Tuning a nanobody against a Thermofilum nucleotidyltransferase domain

The starting design is a 113-residue nanobody modelled against the helices and neighbouring loops of a polymerase beta nucleotidyltransferase domain-containing protein from Thermofilum sp.

Target: MDREILKIIRNSILDVAERYNIEIDRIILFGSRARGDHREDSDWDILIIVRDFYGKRVLDDFWLDVKRKLVGEGIISEILVVDREKYERYRHLTGFVYYWAEKEGILVT

Starting nanobody: QVQLQESGGGLVQAGGSLRLSCAASGNTSSVPVMGWYRQAPGKEREFVAAISRGGSTVYADSVKGRFTISRDNAKNTVYLQMNSLKPEDTAVYYCASLLSGYWGQGTQVTVSS

Here is the predicted structure of the unmutated complex.
């Protein structure tokens, strides 16, 4: 069942990204659902890594439309958006969520 | 507390069509993603199709182009239109709530040559 939900999440993100002309680098599931220690009501924690920095306003609007899309699907999620350069810079630092996404995350696409 | 009730199964000749229904009752706010799985004799239960409250769909490769899933949110009911049926589609079809893990009792679909 999680595989099919992740397909809905992935397709929703890709559809919104196409509207914004944003190129997705990677989508990573992290948190309790990636570790397998989640509860039935746990959020879907999703890190979206975009190819480039498209500007703060564009990325905030993209984030909001992804969130709205997933709410419309009935999927309760926590969405983080980061550009690839920032992700690569910080993914080795234990104080950042990117470290845990790298260590424990499941590649969605 | 969700109950899932399938209907519409039966016997049909190859090339024929059937439409399955699944009505959800009880706490229907907990069924935002619903779908169908099937289990043939001697095989593991396999995914067929799913649909979200928002209308997003996912299909198994073996049924793409032949099966169509739809839903009526007002009735809390999902449908599986099964066209161009093959003997390999013979199985018990189970309705499921994919986020909450509820299962229906199943409905038999038998496709004869």

Numbering runs sequentially along each chain, with no antibody scheme. The nanobody's framework residues Y37, F47 and W103 join L98 and L99 of its CDR3 loop to cover target M1, E4 and I5, while its V58 rests on target K7 and I8. CDR1 and CDR2 meet a second patch, target G72 to G74. Every structure and binding outcome here is computed, and none is measured. Each variant is made from, and compared with, the best design so far, called the baseline.

Is S52Y+G54Y+S56P+S97L a neutral change for binding? In CDR2, S52 and S56 hydrogen-bond to target E73, and G54 forms a backbone hydrogen bond with target G72. S97, in CDR3, only grazes target M1.

Result: No, it is predicted to be highly detrimental, and the variant has no reliable pose. Removing both serines that bond to target E73 is a plausible cause, but the four substitutions cannot be judged separately.

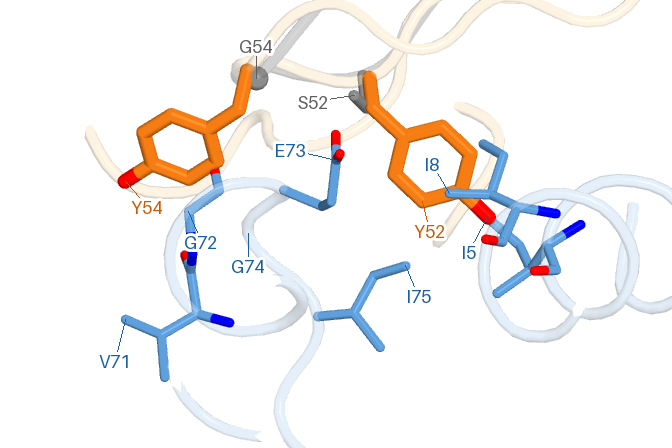
S52Y and G54Y laid onto the baseline pose near target I5, I8 and V71 to I75, with old side chains gray, new ones orange and target residues blue. Each close-up shows one of several predicted models, with close polar atoms joined by dashes; a bond that most other predictions lack is treated as absent in the text.

Is S97E predicted to make the nanobody bind more tightly or more loosely? It puts a longer, negatively charged side chain where serine brushes target M1.

Result: Far more loosely, by prediction, with no dependable placement on the target. So slight a contact does not explain the loss, though the site may lack room for glutamate or tolerate charge poorly.

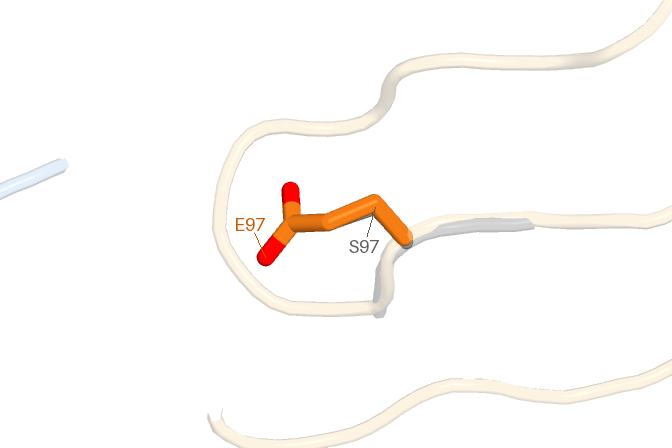
S97E laid onto the baseline pose, with no target residue close enough to draw.

Is G54N+S56R+S97K+L98D expected to make the nanobody stick better? G54 and S56 bond to target G72 and E73 respectively, S97 skims target M1, and L98 lies against target M1, E4 and I5.

Result: No, predicted binding is much worse, and no convincing complex emerges. Aspartate in place of L98 would give up hydrophobic packing and put a negative charge beside target E4, although any of the other substitutions could contribute.

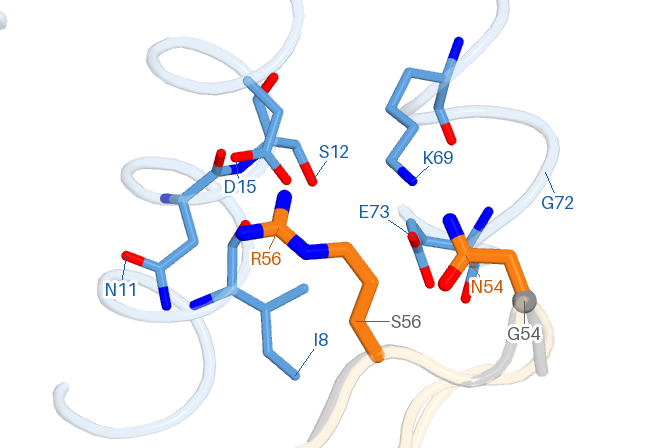
S56R and G54N laid onto the baseline pose, with target residues including N11, D15, G72 and E73.

How does G55K affect the bound state? This CDR2 glycine makes only glancing contact with target E73.

Result: The modelled bound state is essentially unaltered, and the starting design remains the baseline. Lysine also only grazes target E73, a reminder that nearby opposite charges need not form a useful salt bridge.

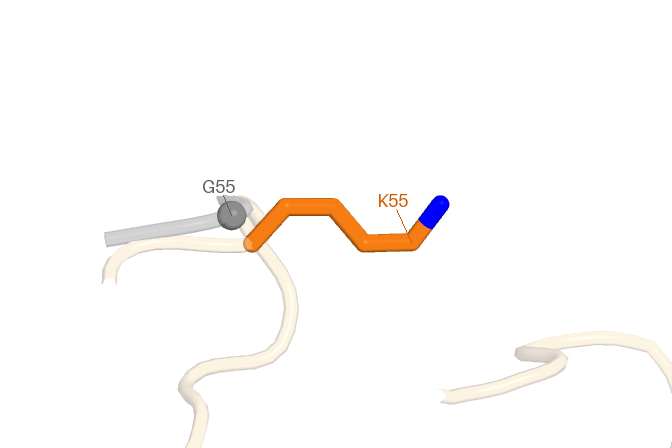
G55K, with no target residue within drawing range.

Is Y102V neutral as far as binding goes? The tyrosine, at the end of CDR3, has no consistent contact with the target.

Result: No, it is predicted to be beneficial, and Y102V enters the baseline. Valine just brushes target M1, while the nanobody's S100 now rests against target E40. The effect may be indirect, with the smaller, branched side chain letting CDR3 settle differently.

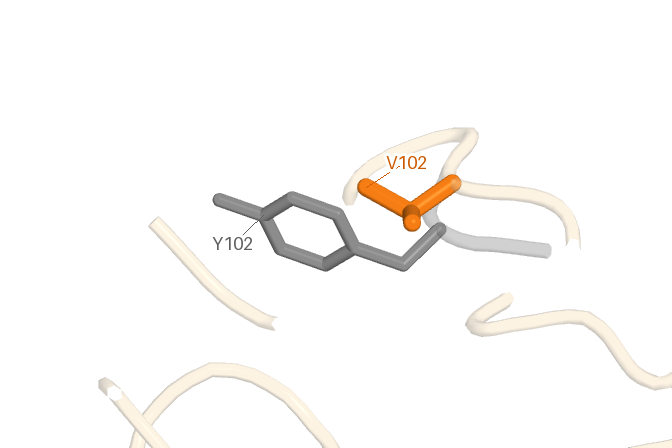
Y102V, with no target residue near enough to show.

Is the S97R variant expected to bind more tightly or more loosely than this new baseline? A long, positively charged arginine replaces the serine at the edge of target M1.

Result: Much more loosely, according to the prediction, and without a trustworthy pose. Both charges have now fared badly here, which suggests that bulk, or burying a charge of either sign, is the problem.

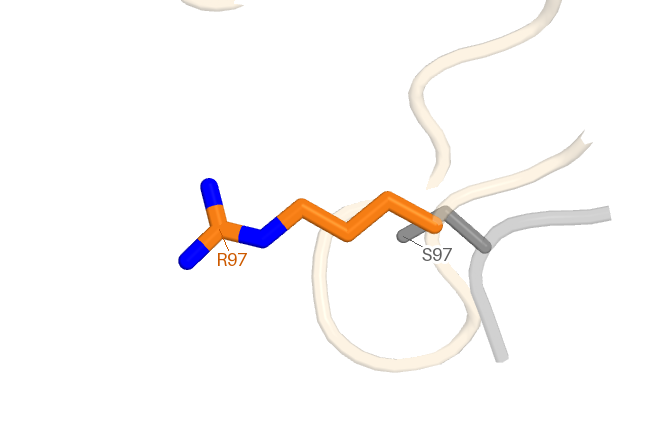
S97R, with no target residue close enough to draw.

Is P32I predicted to help the nanobody stick? The CDR1 proline sits against target G74.

Result: No, it makes predicted binding worse. Isoleucine keeps the contact with target G74, but the nanobody's S100 loses its packing against target E40. Proline's ring restricts the backbone and may hold CDR1 in a shape that suits this baseline.

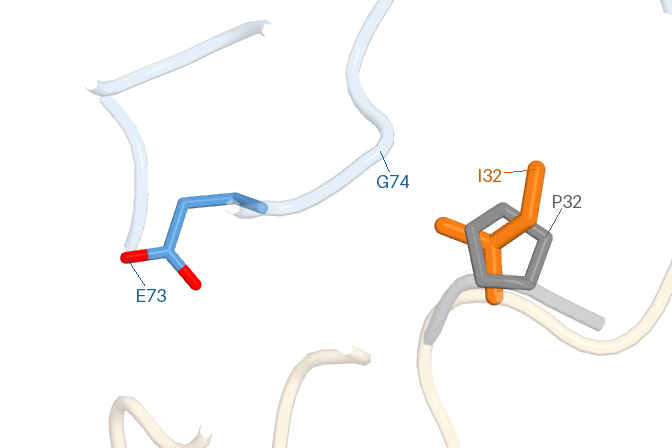
P32I beside target E73 and G74.

What does S52H do to the bound state? The CDR2 serine both nestles against target E73 and hydrogen-bonds to it.

Result: The bound state is predicted to be strongly destabilised, with no well-defined pose. A small hydroxyl probably reaches this glutamate in a space too tight for a ring, which also fits the earlier variant containing S52Y.

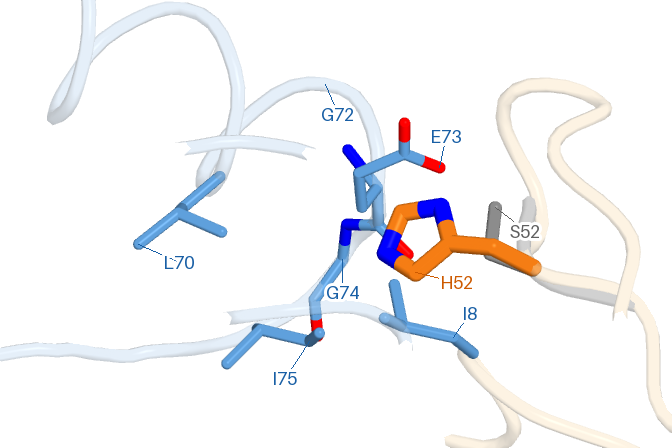
S52H laid onto the baseline pose near target I8, L70 and G72 to I75.

Is R53Y a neutral change? R53, in CDR2, shares a backbone-to-backbone hydrogen bond with target E73.

Result: Yes, it is computed to be about neutral, and it is not carried forward. Tyrosine preserves the bond, which needs no side-chain atoms. The nanobody's V33 loses its packing against target I5 at no evident net cost.

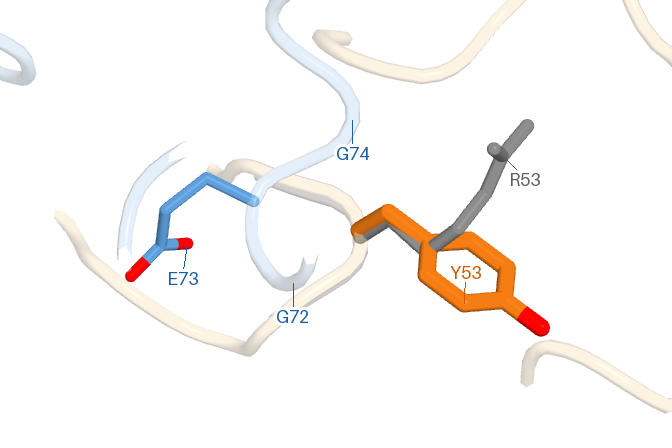
R53Y alongside target G72, E73 and G74.

Does G101L tighten or loosen modelled binding? This CDR3 glycine lies just within reach of target M1.

Result: It loosens predicted binding. Leucine does press against target M1, but the packing between the nanobody's S100 and target E40 disappears. The loop may need glycine's small size or backbone freedom more than it needs another hydrophobic contact.

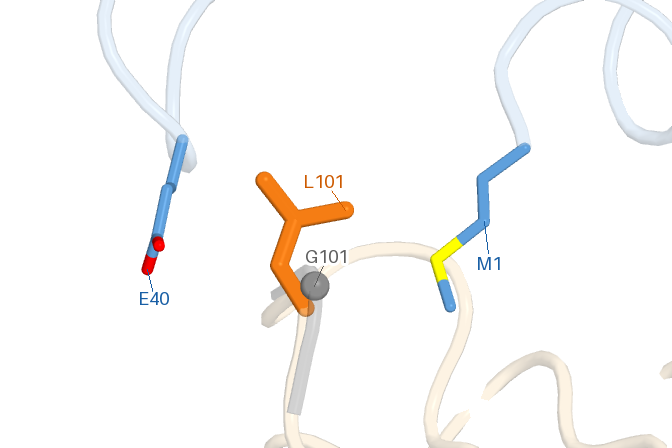
G101L with target M1 and E40.

Does S97K, taken alone, improve the nanobody's computed hold? A flexible, positively charged lysine replaces the serine that lightly touches target M1.

Result: No, predicted binding is far worse, and the pose is uncertain. Lysine joins glutamate and arginine in suggesting that this site cannot house a long, charged side chain. It may also have been enough to undo the earlier combination containing L98D.

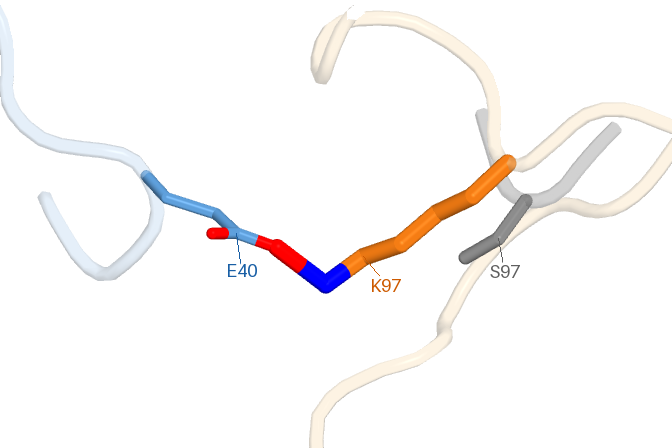
S97K with target E40.

How does the bound state respond to G54L? The CDR2 glycine is hydrogen-bonded, backbone to backbone, to target G72.

Result: The modelled bound state is stabilised, and G54L joins Y102V in the baseline. Leucine lies across target G72 and E73 and makes a backbone hydrogen bond to the latter. Its neighbours adjust: R53 now leans on target E73, and S52 shifts its packing from target E73 to I8. The nanobody gives up S56's bond to target E73 and S100's packing against target E40, so neither appears essential. Leucine probably helps by covering surface that glycine cannot reach.

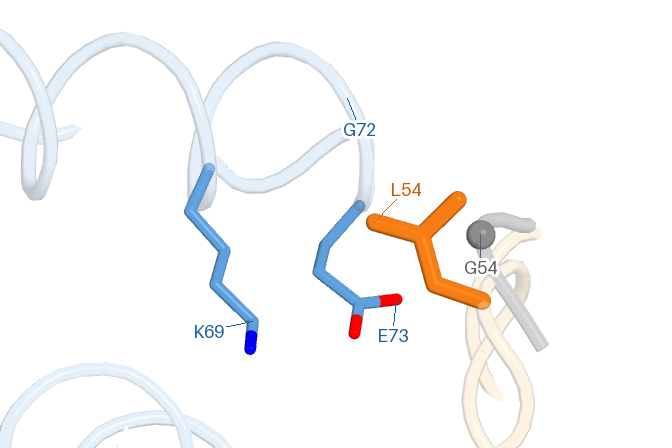
G54L near target K69, G72 and E73.

Is P32H neutral for binding? It puts a polar aromatic ring where the CDR1 proline meets target G74.

Result: No, it is predicted to be detrimental. Histidine still rests on target G74, so the contacts do not explain the decline. As with P32I, losing proline's rigidity may matter when the rest of the loop is unchanged.

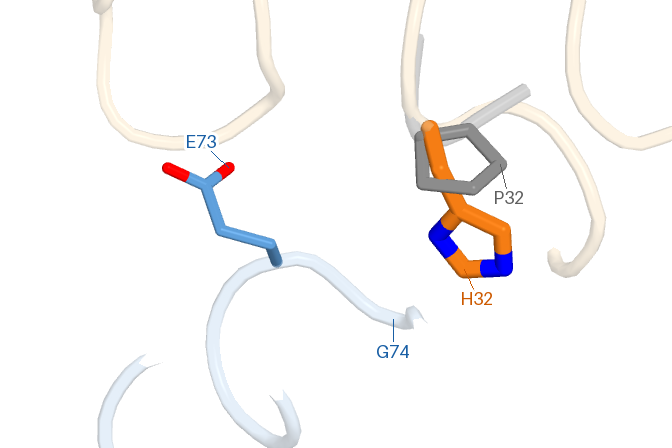
P32H next to target E73 and G74.

Is V31A+P32H+V33I+R53I predicted to bind more tightly or more loosely than the baseline? In CDR1, V31 has no lasting target contact, P32 meets target G74 and V33 meets target I5. In CDR2, R53 lies against target E73 and makes a backbone hydrogen bond to it.

Result: More tightly, by prediction, and all four substitutions enter the baseline. A31 still has no steady contact, H32 spans target E73 and G74, and I33 sits against target I8 and I75. I53 only skims target G72 and E73, while the nanobody's L99 trades target W44 for G74.

The larger I33 may fit the hydrophobic patch better, and H32 may take over packing that R53 vacates, but no single substitution can claim the gain. P32H is unfavourable alone, so either its new neighbours change its effect or they outweigh its cost.

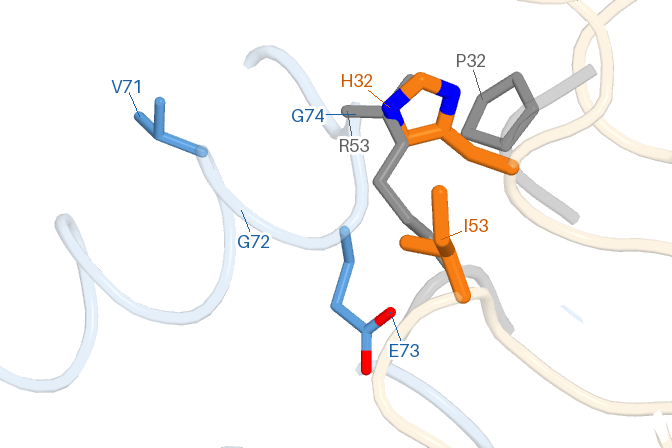
R53I and P32H with target V71 to G74.

Is G101D expected to make the nanobody stick better? In the current baseline, this CDR3 glycine has faint contacts with target M1 and E40.

Result: No, it makes predicted binding much worse. Aspartate packs against target M1, but the nanobody loses L98's packing with target E4 and L54's backbone bond to target E73. As with leucine, adding a side chain may distort the fit, and repulsion from target E40 could add to the penalty.

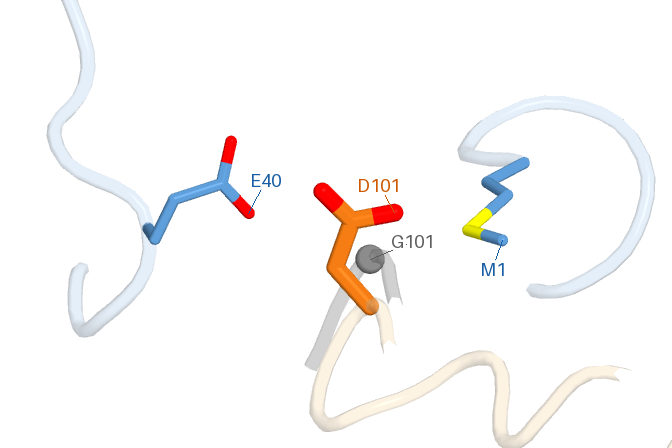
G101D near target M1 and E40.

What is the impact of S100Q on the bound state? This CDR3 serine now only brushes target E40.

Result: The computed bound state is about the same, so the baseline keeps serine. Despite its longer reach and hydrogen-bonding amide, glutamine makes the same marginal contact with target E40.

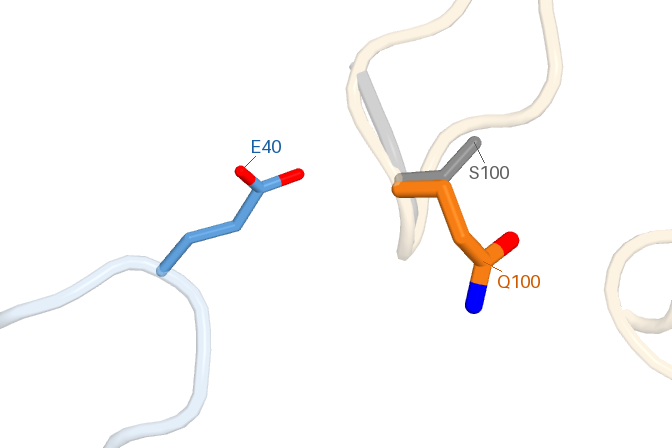
S100Q with target E40.

Is S100V a neutral substitution? It exchanges the same serine, at the fringe of target E40, for a branched hydrophobic residue.

Result: Yes, predicted binding stays roughly where it is, and the baseline is unchanged. Valine also scarcely reaches target E40. Similar outcomes for polar and nonpolar side chains suggest that this position contributes little here.

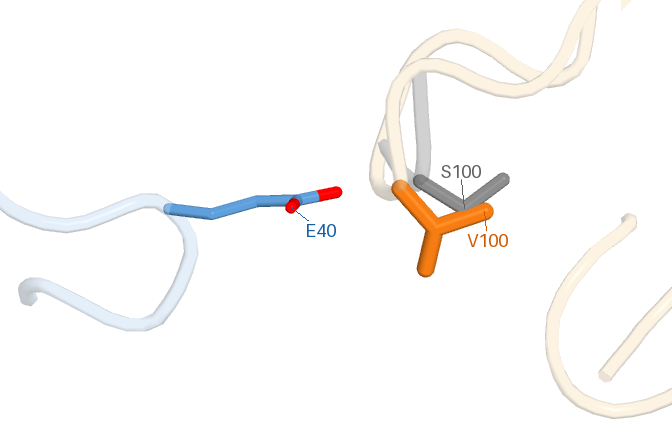
S100V with target E40.

The best design overall carries V31A+P32H+V33I+R53I+G54L+Y102V. It is predicted to bind far better than the starting nanobody, with a confidently modelled interface.

Final nanobody: QVQLQESGGGLVQAGGSLRLSCAASGNTSSAHIMGWYRQAPGKEREFVAAISILGSTVYADSVKGRFTISRDNAKNTVYLQMNSLKPEDTAVYYCASLLSGVWGQGTQVTVSS

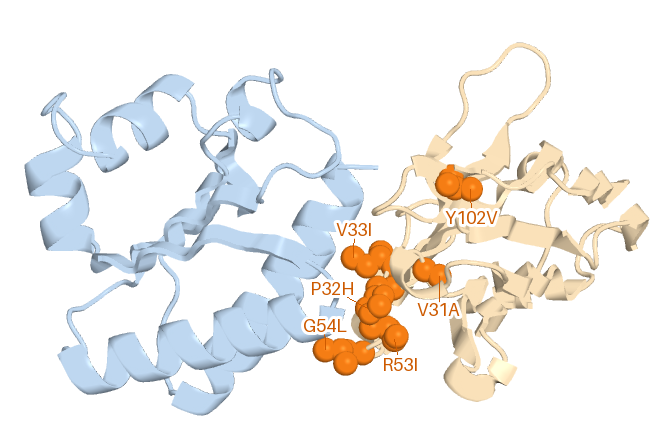
The whole final complex, with the target pale blue, the nanobody pale orange and side chains that differ from the start as orange spheres.

The predictions favor a binder that covers target M1, E4 and I5 with aromatic and aliphatic side chains. The nanobody's Y37, F47, L98, L99 and W103 do this, with Y37 also hydrogen-bonding to target E4. Nearby, its V58 covers target K7 and I8, and its S56 bonds to target N11. None of these is substituted alone, so their roles rest on modelled contacts.

Around target G72 to I75, the predictions favor a small hydrogen-bonding serine at binder position 52 and a leucine at 54, both engaging target E73. The binder's H32 over target E73 and G74 and its hydrophobic I33 against target I8 and I75 are supported as a set with A31 and I53. In CDR3, serine at 97 and glycine at 101 fare best among the residues tried, and valine is preferred to tyrosine at 102, though all three hardly touch the target. Binder positions 55 and 100 accept the substitutions tried without gain.

The changes to avoid in the binder, by these predictions, are long charged side chains at 97, a bulky ring at 52, added bulk or negative charge at 101, and isoleucine or histidine at 32 on its own.